# Editing a nanobody against a Pseudomonas Arm DNA-binding protein

The target is an Arm DNA-binding domain-containing protein from Pseudomonas, and its sequence here may cover just one domain. The site is mostly helical surface, with a neighbouring strand and loop.

Target sequence: MVLTNTAVRHARPRAKNYTLPDFDGLALFVNTKGTKSWHFRFSWAGKQPRISLGTYPEIGLRDARALTTVFLRAADNKFTSHVFRNG

Starting nanobody: QVQLAETGGGLVQPGGARTLSCAASESSYIIYNMGWYRQAPGKPRELVAEIYSFMPPNYGDSLKGRFTISRDNAANTVNLQMNNLAPEDTALYYCNARALRDGETYDYWGQGTQVTVSS

The two are predicted to dock like this:
């Protein structure tokens, strides 16, 4: 199931931290205080790292999705491109 | 618009060290990548270092671990620590920021700060 702006806006804190998934590894992380953070998880070198893209509402759903695309492409380049030969 | 303020350039002796700093000022853009590029006279601009918000840094081929990029705990500031500087590191160093607003990406460049390594 993918997120909507309404679902993001109306997500409420629960007794435990939880996530609401979108697609391409993007999810909204909601902590017990009600802070909403965009998390991005991807597969790289046999691992599944998770990174924070920032918080809602400073970053809305559209921008979180655009960031996900940017980071997917950067991760692919780092894995498959000559850029990882630096250093 | 994103405005970039570069500091830290100047004259340095071979073997010396220098830290470049770049602060981005803006309120409506998401800055997802910051980096340093350099250009010596008669040469193409080349990547020195870049850092995405939450990924490991990436470095240019010719630097071999002498340079370190880091993000300040204050948002939108990036530092380049340059160690064991040599005359071939003499160049105009440019700060770059890649930013996003309303789903669109943009590149912004600083004016450049000169680093000169002379014996």
């Amino acid at each position: 199931m993918v997120l909507t702006n309404t679902a993001v806006r109306h997500a409420r804190p629960r007794a435990k931290n939880y996530t609401l998934p979108d697609f391409d590894g993007l999810a909204l992380f909601v902590n017990t205080k009600g802070t909403k953070s965009w998390h991005f998880r991807f597969s790289w070198a046999g691992k599944q790292p998770r990174i924070s893209l920032g918080t809602y509402p400073e970053i809305g759903l559209r921008d979180a999705r655009a960031l996900t695309t940017v980071f997917l492409r950067a991760a692919d380049n780092k894995f498959t491109s000559h850029v990882f030969r630096n250093g | 618009q994103v405005q970039l303020a570069e500091t830290g350039g100047g004259l340095v002796q071979p073997g010396g060290a220098r830290t470049l700093s770049c602060a981005a000022s803006e309120s409506s853009y998401i800055i997802y990548n910051m980096g340093w590029y350099r250009q010596a006279p008669g040469k193409p601009r080349e990547l020195v270092a870049e850092i995405y918000s939450f990924m490991p840094p990436n470095y240019g081929d010719s630097l071999k671990g002498r340079f370190t990029i880091s993000r300040d705990n204050a948002a939108n500031t990036v530092n380049l620590q340059m160690n064991n500087l040599a005359p071939e590191d003499t160049a105009l160093y440019y700060c770059n920021a890649r930013a996003l607003r309303d789903g669109e990406t943009y590149d912004y460049w600083g004016q450049g700060t000169q680093v000169t390594v002379s014996s």

Residues are numbered sequentially along each chain, not by an antibody scheme. All structures are computed, and every outcome comes from comparing modelled interfaces, not from measurement.

At the start, the binder's CDR1 loop lays I30 and Y32 across target I59, D63, L67, V70 and F71. CDR2 reaches from target I51 and L53 to A74, A75 and K78, while CDR3 meets target R62, D63 and A66. Each step edits the parent, the best binder design so far.

## Step 1: F54L

Q: What happens when leucine replaces F54 in CDR2?

A: Predicted affinity is about the same, so the parent stays. Leucine keeps the phenylalanine's contacts with target I51 and L53 and adds F71 as the pose shifts. This greasy patch seems not to require a ring.

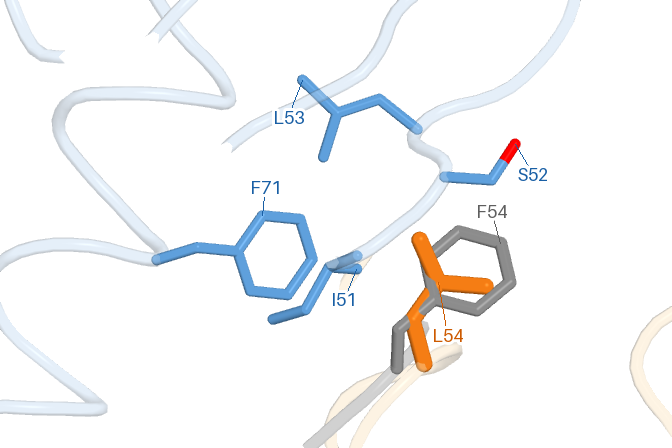
F54L beside target I51, L53 and F71, with the old side chain gray, the new one orange and target residues blue. Here and below, any dashes link polar atoms that lie close in one sampled model; the text goes by what most predictions agree on, which may be fewer bonds.

## Step 2: D102S

Q: What does serine do in place of D102 in CDR3?

A: Predicted binding hardly changes, and D102 remains. The edit removes a negative charge close to target D63, while the backbone hydrogen bonds to target R62 and D63 persist. Those bonds may matter more than the side chain.

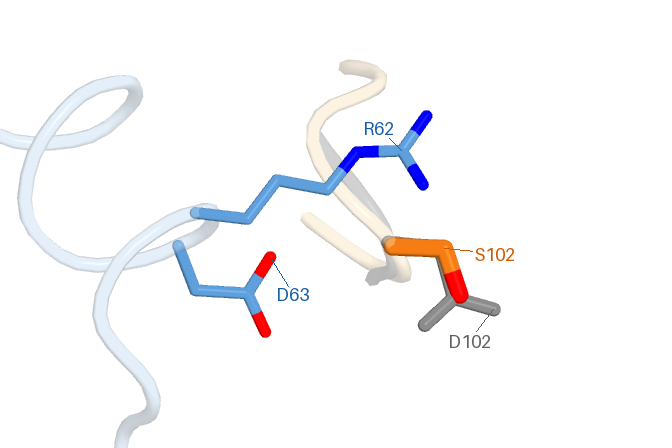
D102S with target R62 and D63.

## Step 3: S53G

Q: How does trimming S53 of CDR2 to glycine affect things?

A: The design is a comparable predicted binder and is not kept. Either residue only grazes target F71. Binder P57 gains a backbone hydrogen bond to target R85 and contact with G87, while binder F54 leaves target L53, with no evident net benefit.

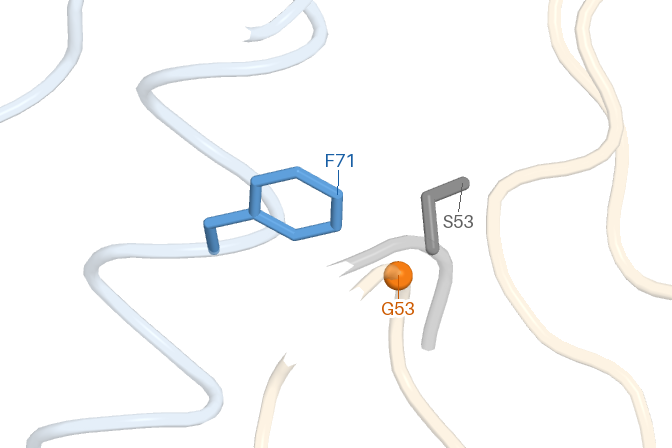
S53G near target F71.

## Step 4: Y59R

Q: Suppose Y59 in CDR2 becomes arginine?

A: Predicted affinity holds level, and the parent stands. The pose moves, but neither side chain makes lasting contact with the target, so the new charge has no apparent partner.

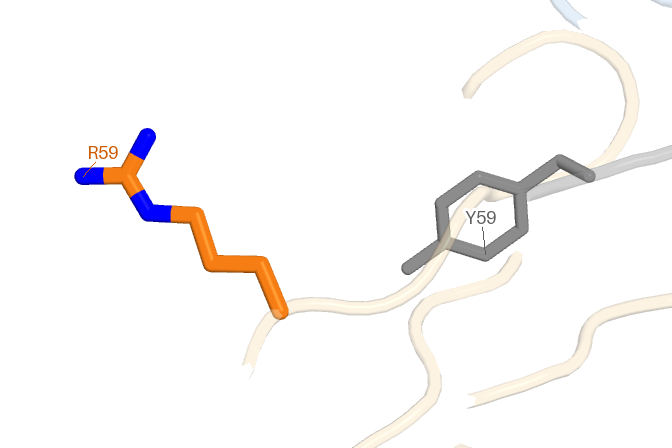
Y59R, with the old binder laid onto the new pose and no target residue near enough to draw.

## Step 5: I30Y

Q: What follows from putting tyrosine at I30 in CDR1?

A: The edit is predicted to leave binding much as it is, and is set aside. Isoleucine touches target I59, D63 and L67, whereas tyrosine touches only I59 and L67. The ring is accommodated but finds no new partner.

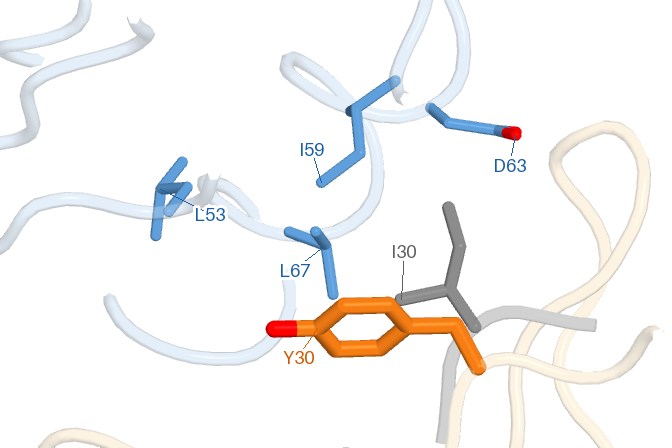
I30Y among target L53, I59, D63 and L67.

## Step 6: P56H

Q: And histidine for P56 in CDR2?

A: Predicted affinity is similar, so the parent continues. Proline rests against target K78 and makes a backbone hydrogen bond to it. Histidine meets target R85 instead, and binder N58 takes up contact with K78, perhaps an even trade.

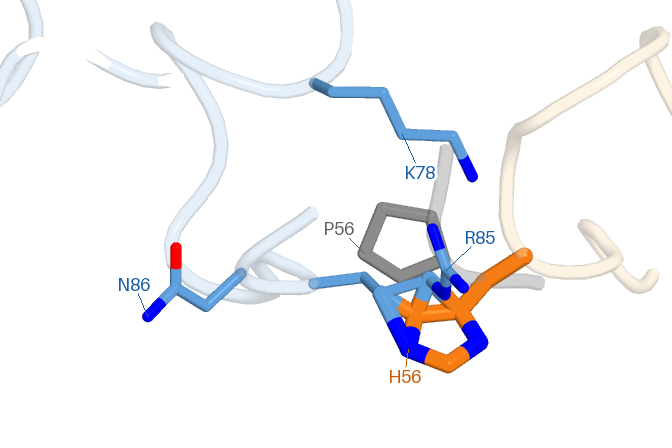
P56H with target K78, R85 and N86.

## Step 7: Y32L

Q: What if Y32 in CDR1 becomes leucine?

A: This is a poorer predicted binder, and tyrosine stays. Both residues contact target L67, V70 and F71, but the pose shifts. The binder gains contacts with target F42 and F79, while its I30 loses target D63 and its F54 loses target L53. The broad ring may seat the binder on the helix in a way leucine cannot.

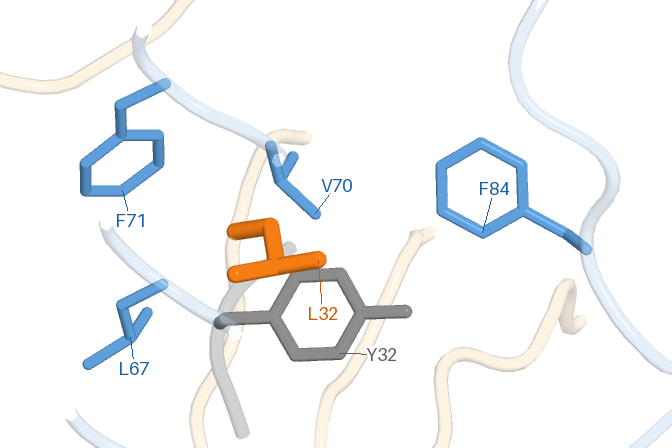
Y32L beside target L67, V70 and F71.

## Step 8: Y59F

Q: What does changing Y59 to phenylalanine do?

A: It makes little difference to predicted binding and is not adopted. With or without its hydroxyl, this CDR2 ring has no stable contact with the target.

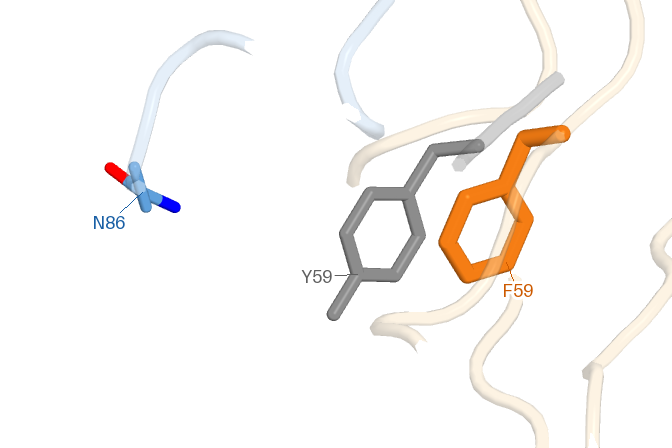
Y59F with target N86.

## Step 9: G103P

Q: How does proline fare in place of G103 in CDR3?

A: It is predicted to weaken binding greatly and is discarded. Glycine makes a backbone hydrogen bond to target D63. The edited binder cannot be placed reliably, so its contacts are unknown. Proline lacks an amide hydrogen and restricts the backbone, either of which could disrupt that bond.

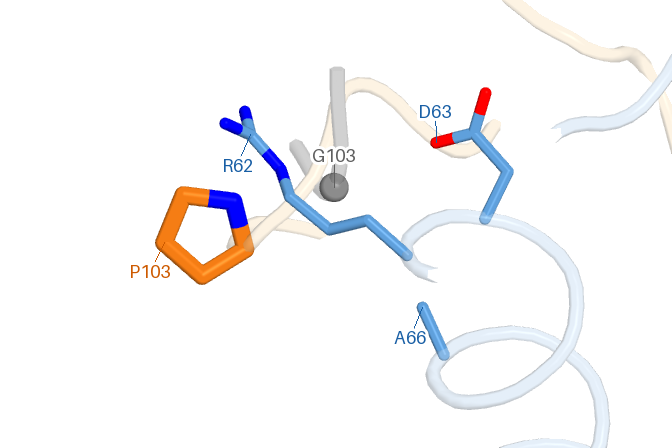
G103P with target R62, D63 and A66.

## Step 10: T105E

Q: What comes of glutamate at T105 in CDR3?

A: Predicted affinity is higher, and T105E enters the parent. Threonine merely brushes target V70, while the longer glutamate lies against it and forms a salt bridge with target R73. That charge pair probably explains the gain, although the pose also shifts and binder L100 loses contact with target D63.

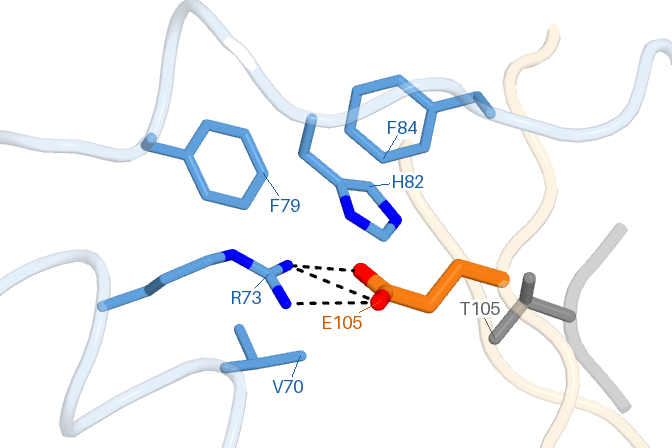
T105E with target V70, R73 and F79.

## Step 11: L100F

Q: What happens when L100 in CDR3 grows to phenylalanine?

A: The result is a far poorer predicted binder, so leucine remains. In the parent it nestles against target A66 and L67. No dependable pose emerges with phenylalanine, so a poor fit of the ring against the helix is only a guess.

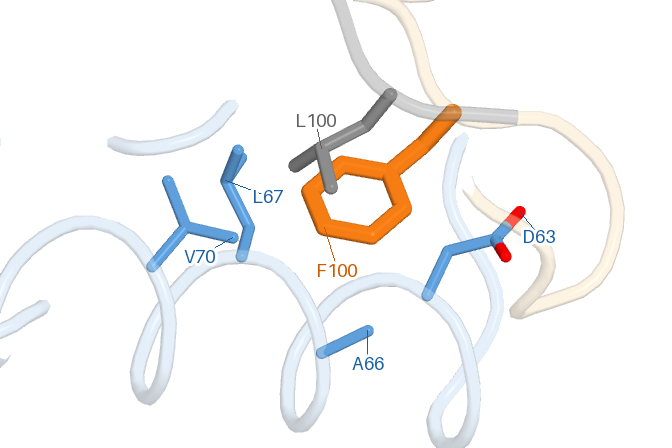
L100F beside target D63, A66, L67 and V70.

## Step 12: F54Y

Q: Suppose F54 gains a hydroxyl and becomes tyrosine?

A: Predicted binding is essentially unchanged, and F54 stays. In the current pose, either CDR2 ring contacts target I51 and F71, and the hydroxyl adds no apparent interaction.

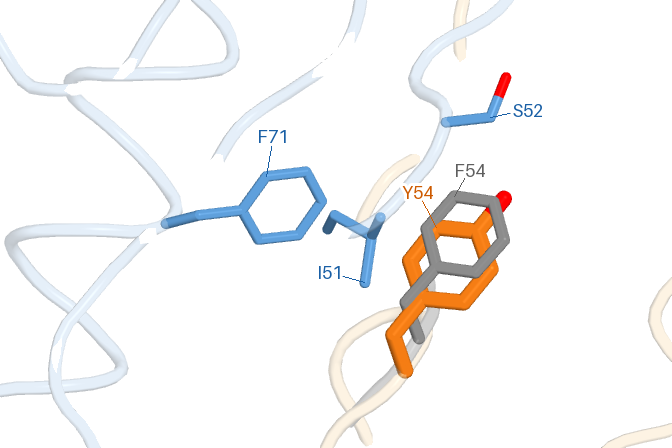
F54Y with target I51, S52 and F71.

## Step 13: I30V

Q: What does shortening I30 to valine do?

A: The edit is predicted to improve binding and is carried forward with T105E. Valine keeps target I59 and D63 but gives up L67. Binder L100 regains target D63, and binder F54 trades target I51 for V70. The smaller CDR1 residue may let the other loops settle against the helix, though the tolerated tyrosine argues against simple crowding.

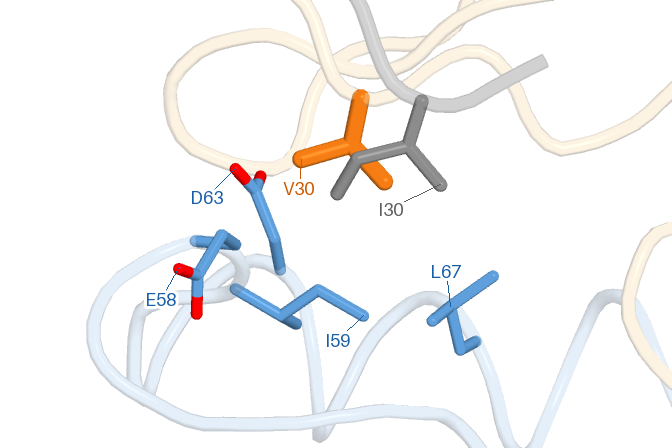
I30V among target E58, I59, D63 and L67.

## Step 14: N58F

Q: How about phenylalanine for N58 in CDR2?

A: This is an equivalent predicted binder, and the parent is retained. Asparagine has no consistent target contact, while phenylalanine leans on target K78 in a shifted pose. An added contact need not raise predicted affinity.

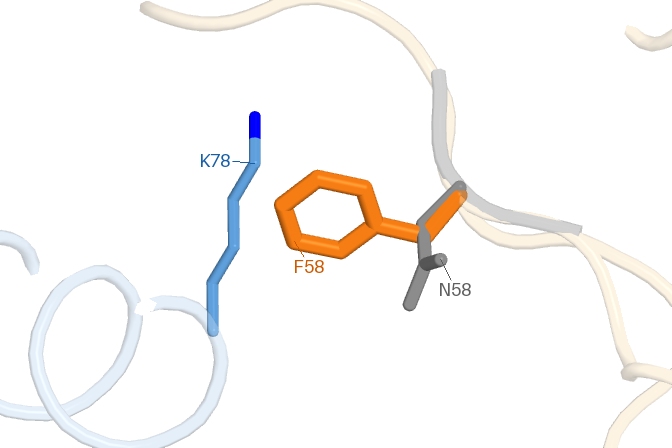
N58F near target K78.

## Step 15: P56G

Q: What if P56 becomes glycine?

A: The design is a better predicted binder, so P56G joins I30V and T105E. In this parent, proline no longer holds a steady target contact, and glycine only skims target K78. The pose shifts, and binder Y52 loses target V70. These contacts do not explain the gain; a more flexible CDR2 might.

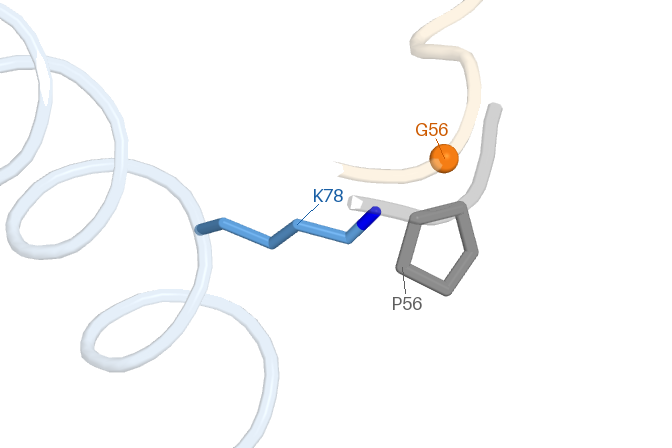
P56G with target K78.

## Step 16: G103K

Q: What is the effect of lysine at G103?

A: Predicted affinity is lower, and glycine stays. The backbone hydrogen bond to target D63 survives, but lysine lies against target R62, bringing two positive charges together. Binder L100 also loses target D63. Repulsion plausibly contributes, and the proline result suggests that this part of CDR3 also depends on glycine's backbone freedom.

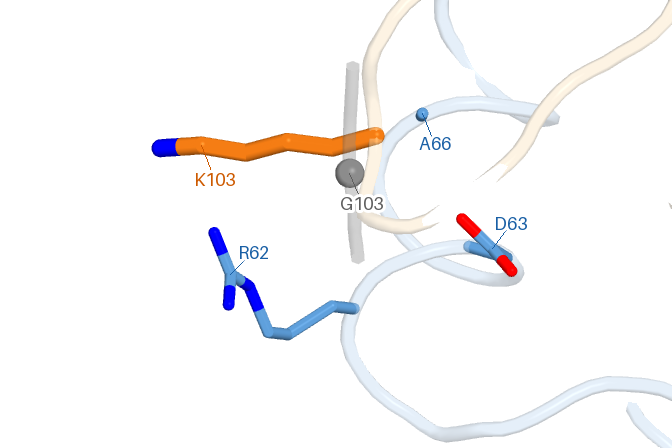
G103K beside target R62, D63 and A66.

## Step 17: L100F

Q: How does L100F behave in the present parent?

A: It is again predicted to impair binding severely and is dropped. Leucine contacts target D63, A66 and L67. Phenylalanine keeps the last two but exchanges D63 for V70, which binder Y52 also regains. Since contacts remain plentiful, the likelier problem is the ring's shape against the helix.

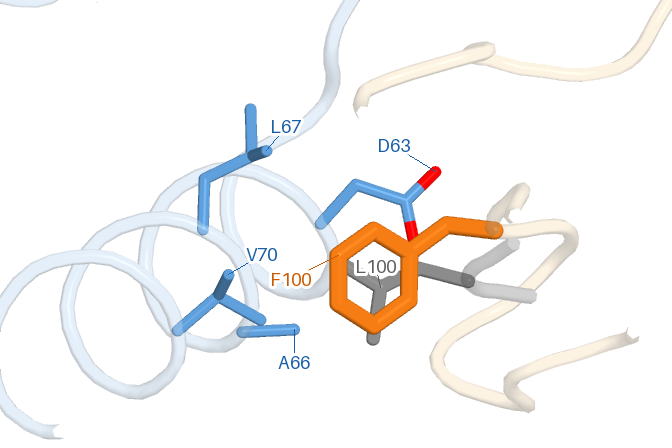
L100F with target D63, A66, L67 and V70.

## Step 18: Y32I

Q: And isoleucine in place of Y32?

A: Predicted affinity is far lower, so the parent holds. Both residues touch target L67 and V70, so the partners alone do not explain the drop. Together with Y32L, it suggests that branched aliphatic side chains cannot match tyrosine's flat ring here.

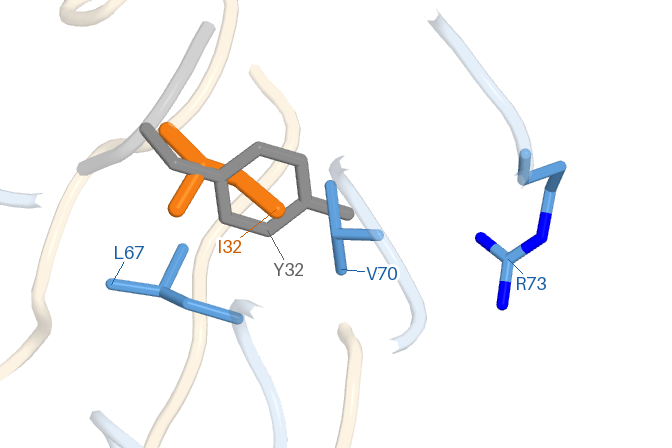
Y32I near target L67, V70 and R73.

## Step 19: G56I

Q: What happens when G56 becomes isoleucine?

A: The edit is predicted to weaken binding, and glycine is kept. Where glycine grazes target K78, isoleucine sits against target F71. Binder Y52 regains target V70, but binder M55 loses target F71 and A74. Isoleucine may displace its neighbour and, like proline and histidine, it allows less backbone freedom than glycine.

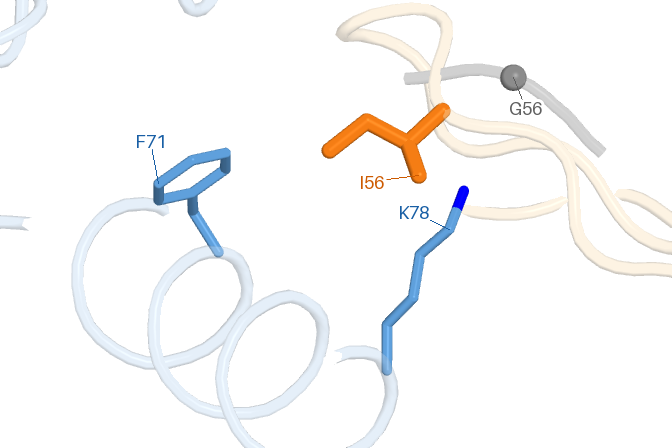
G56I with target F71 and K78.

## The final design: I30V, P56G and T105E

The best design carries these three edits. It is a far better predicted binder than the start, and its interface is modelled with confidence.

Final sequence: QVQLAETGGGLVQPGGARTLSCAASESSYVIYNMGWYRQAPGKPRELVAEIYSFMGPNYGDSLKGRFTISRDNAANTVNLQMNNLAPEDTALYYCNARALRDGEEYDYWGQGTQVTVSS

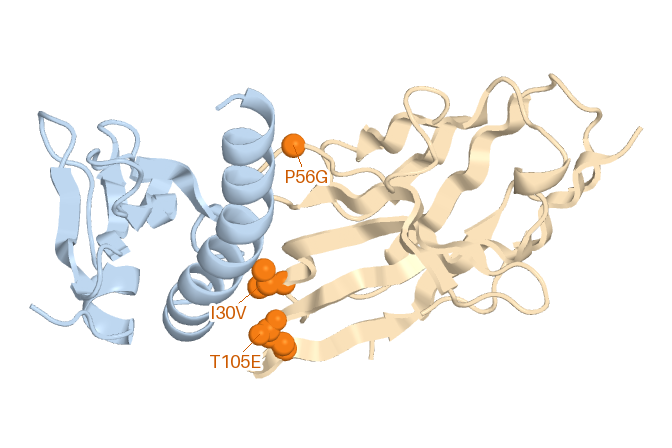
The final complex, with the target pale blue, the binder pale orange and I30V, P56G and T105E marked by orange spheres.

## What this target wants from a binder

The predictions favor hydrophobic cover of the target's helical face. Binder Y32 lies over target L67 and V70, and binder L100 against target D63, A66 and L67. Keep both, avoiding leucine or isoleucine at 32 and phenylalanine at 100. In CDR2, F54 spans target L53, L67, V70 and F71, and earlier parents tolerate leucine or tyrosine there. Binder Y52 and M55 extend the cover around target A74, though no edit tests them.

The favored polar contacts come from CDR3: glutamate at 105 paired with target R73, and backbone hydrogen bonds from 102 to target R62 and D63 and from 103 to D63. Aspartate or serine serves at 102, but 103 is best left as glycine, not proline or lysine.

Finally, the predictions prefer valine to isoleucine at binder position 30, and glycine to proline or isoleucine at 56. The edits tried at binder positions 53, 58 and 59 offer no predicted gain.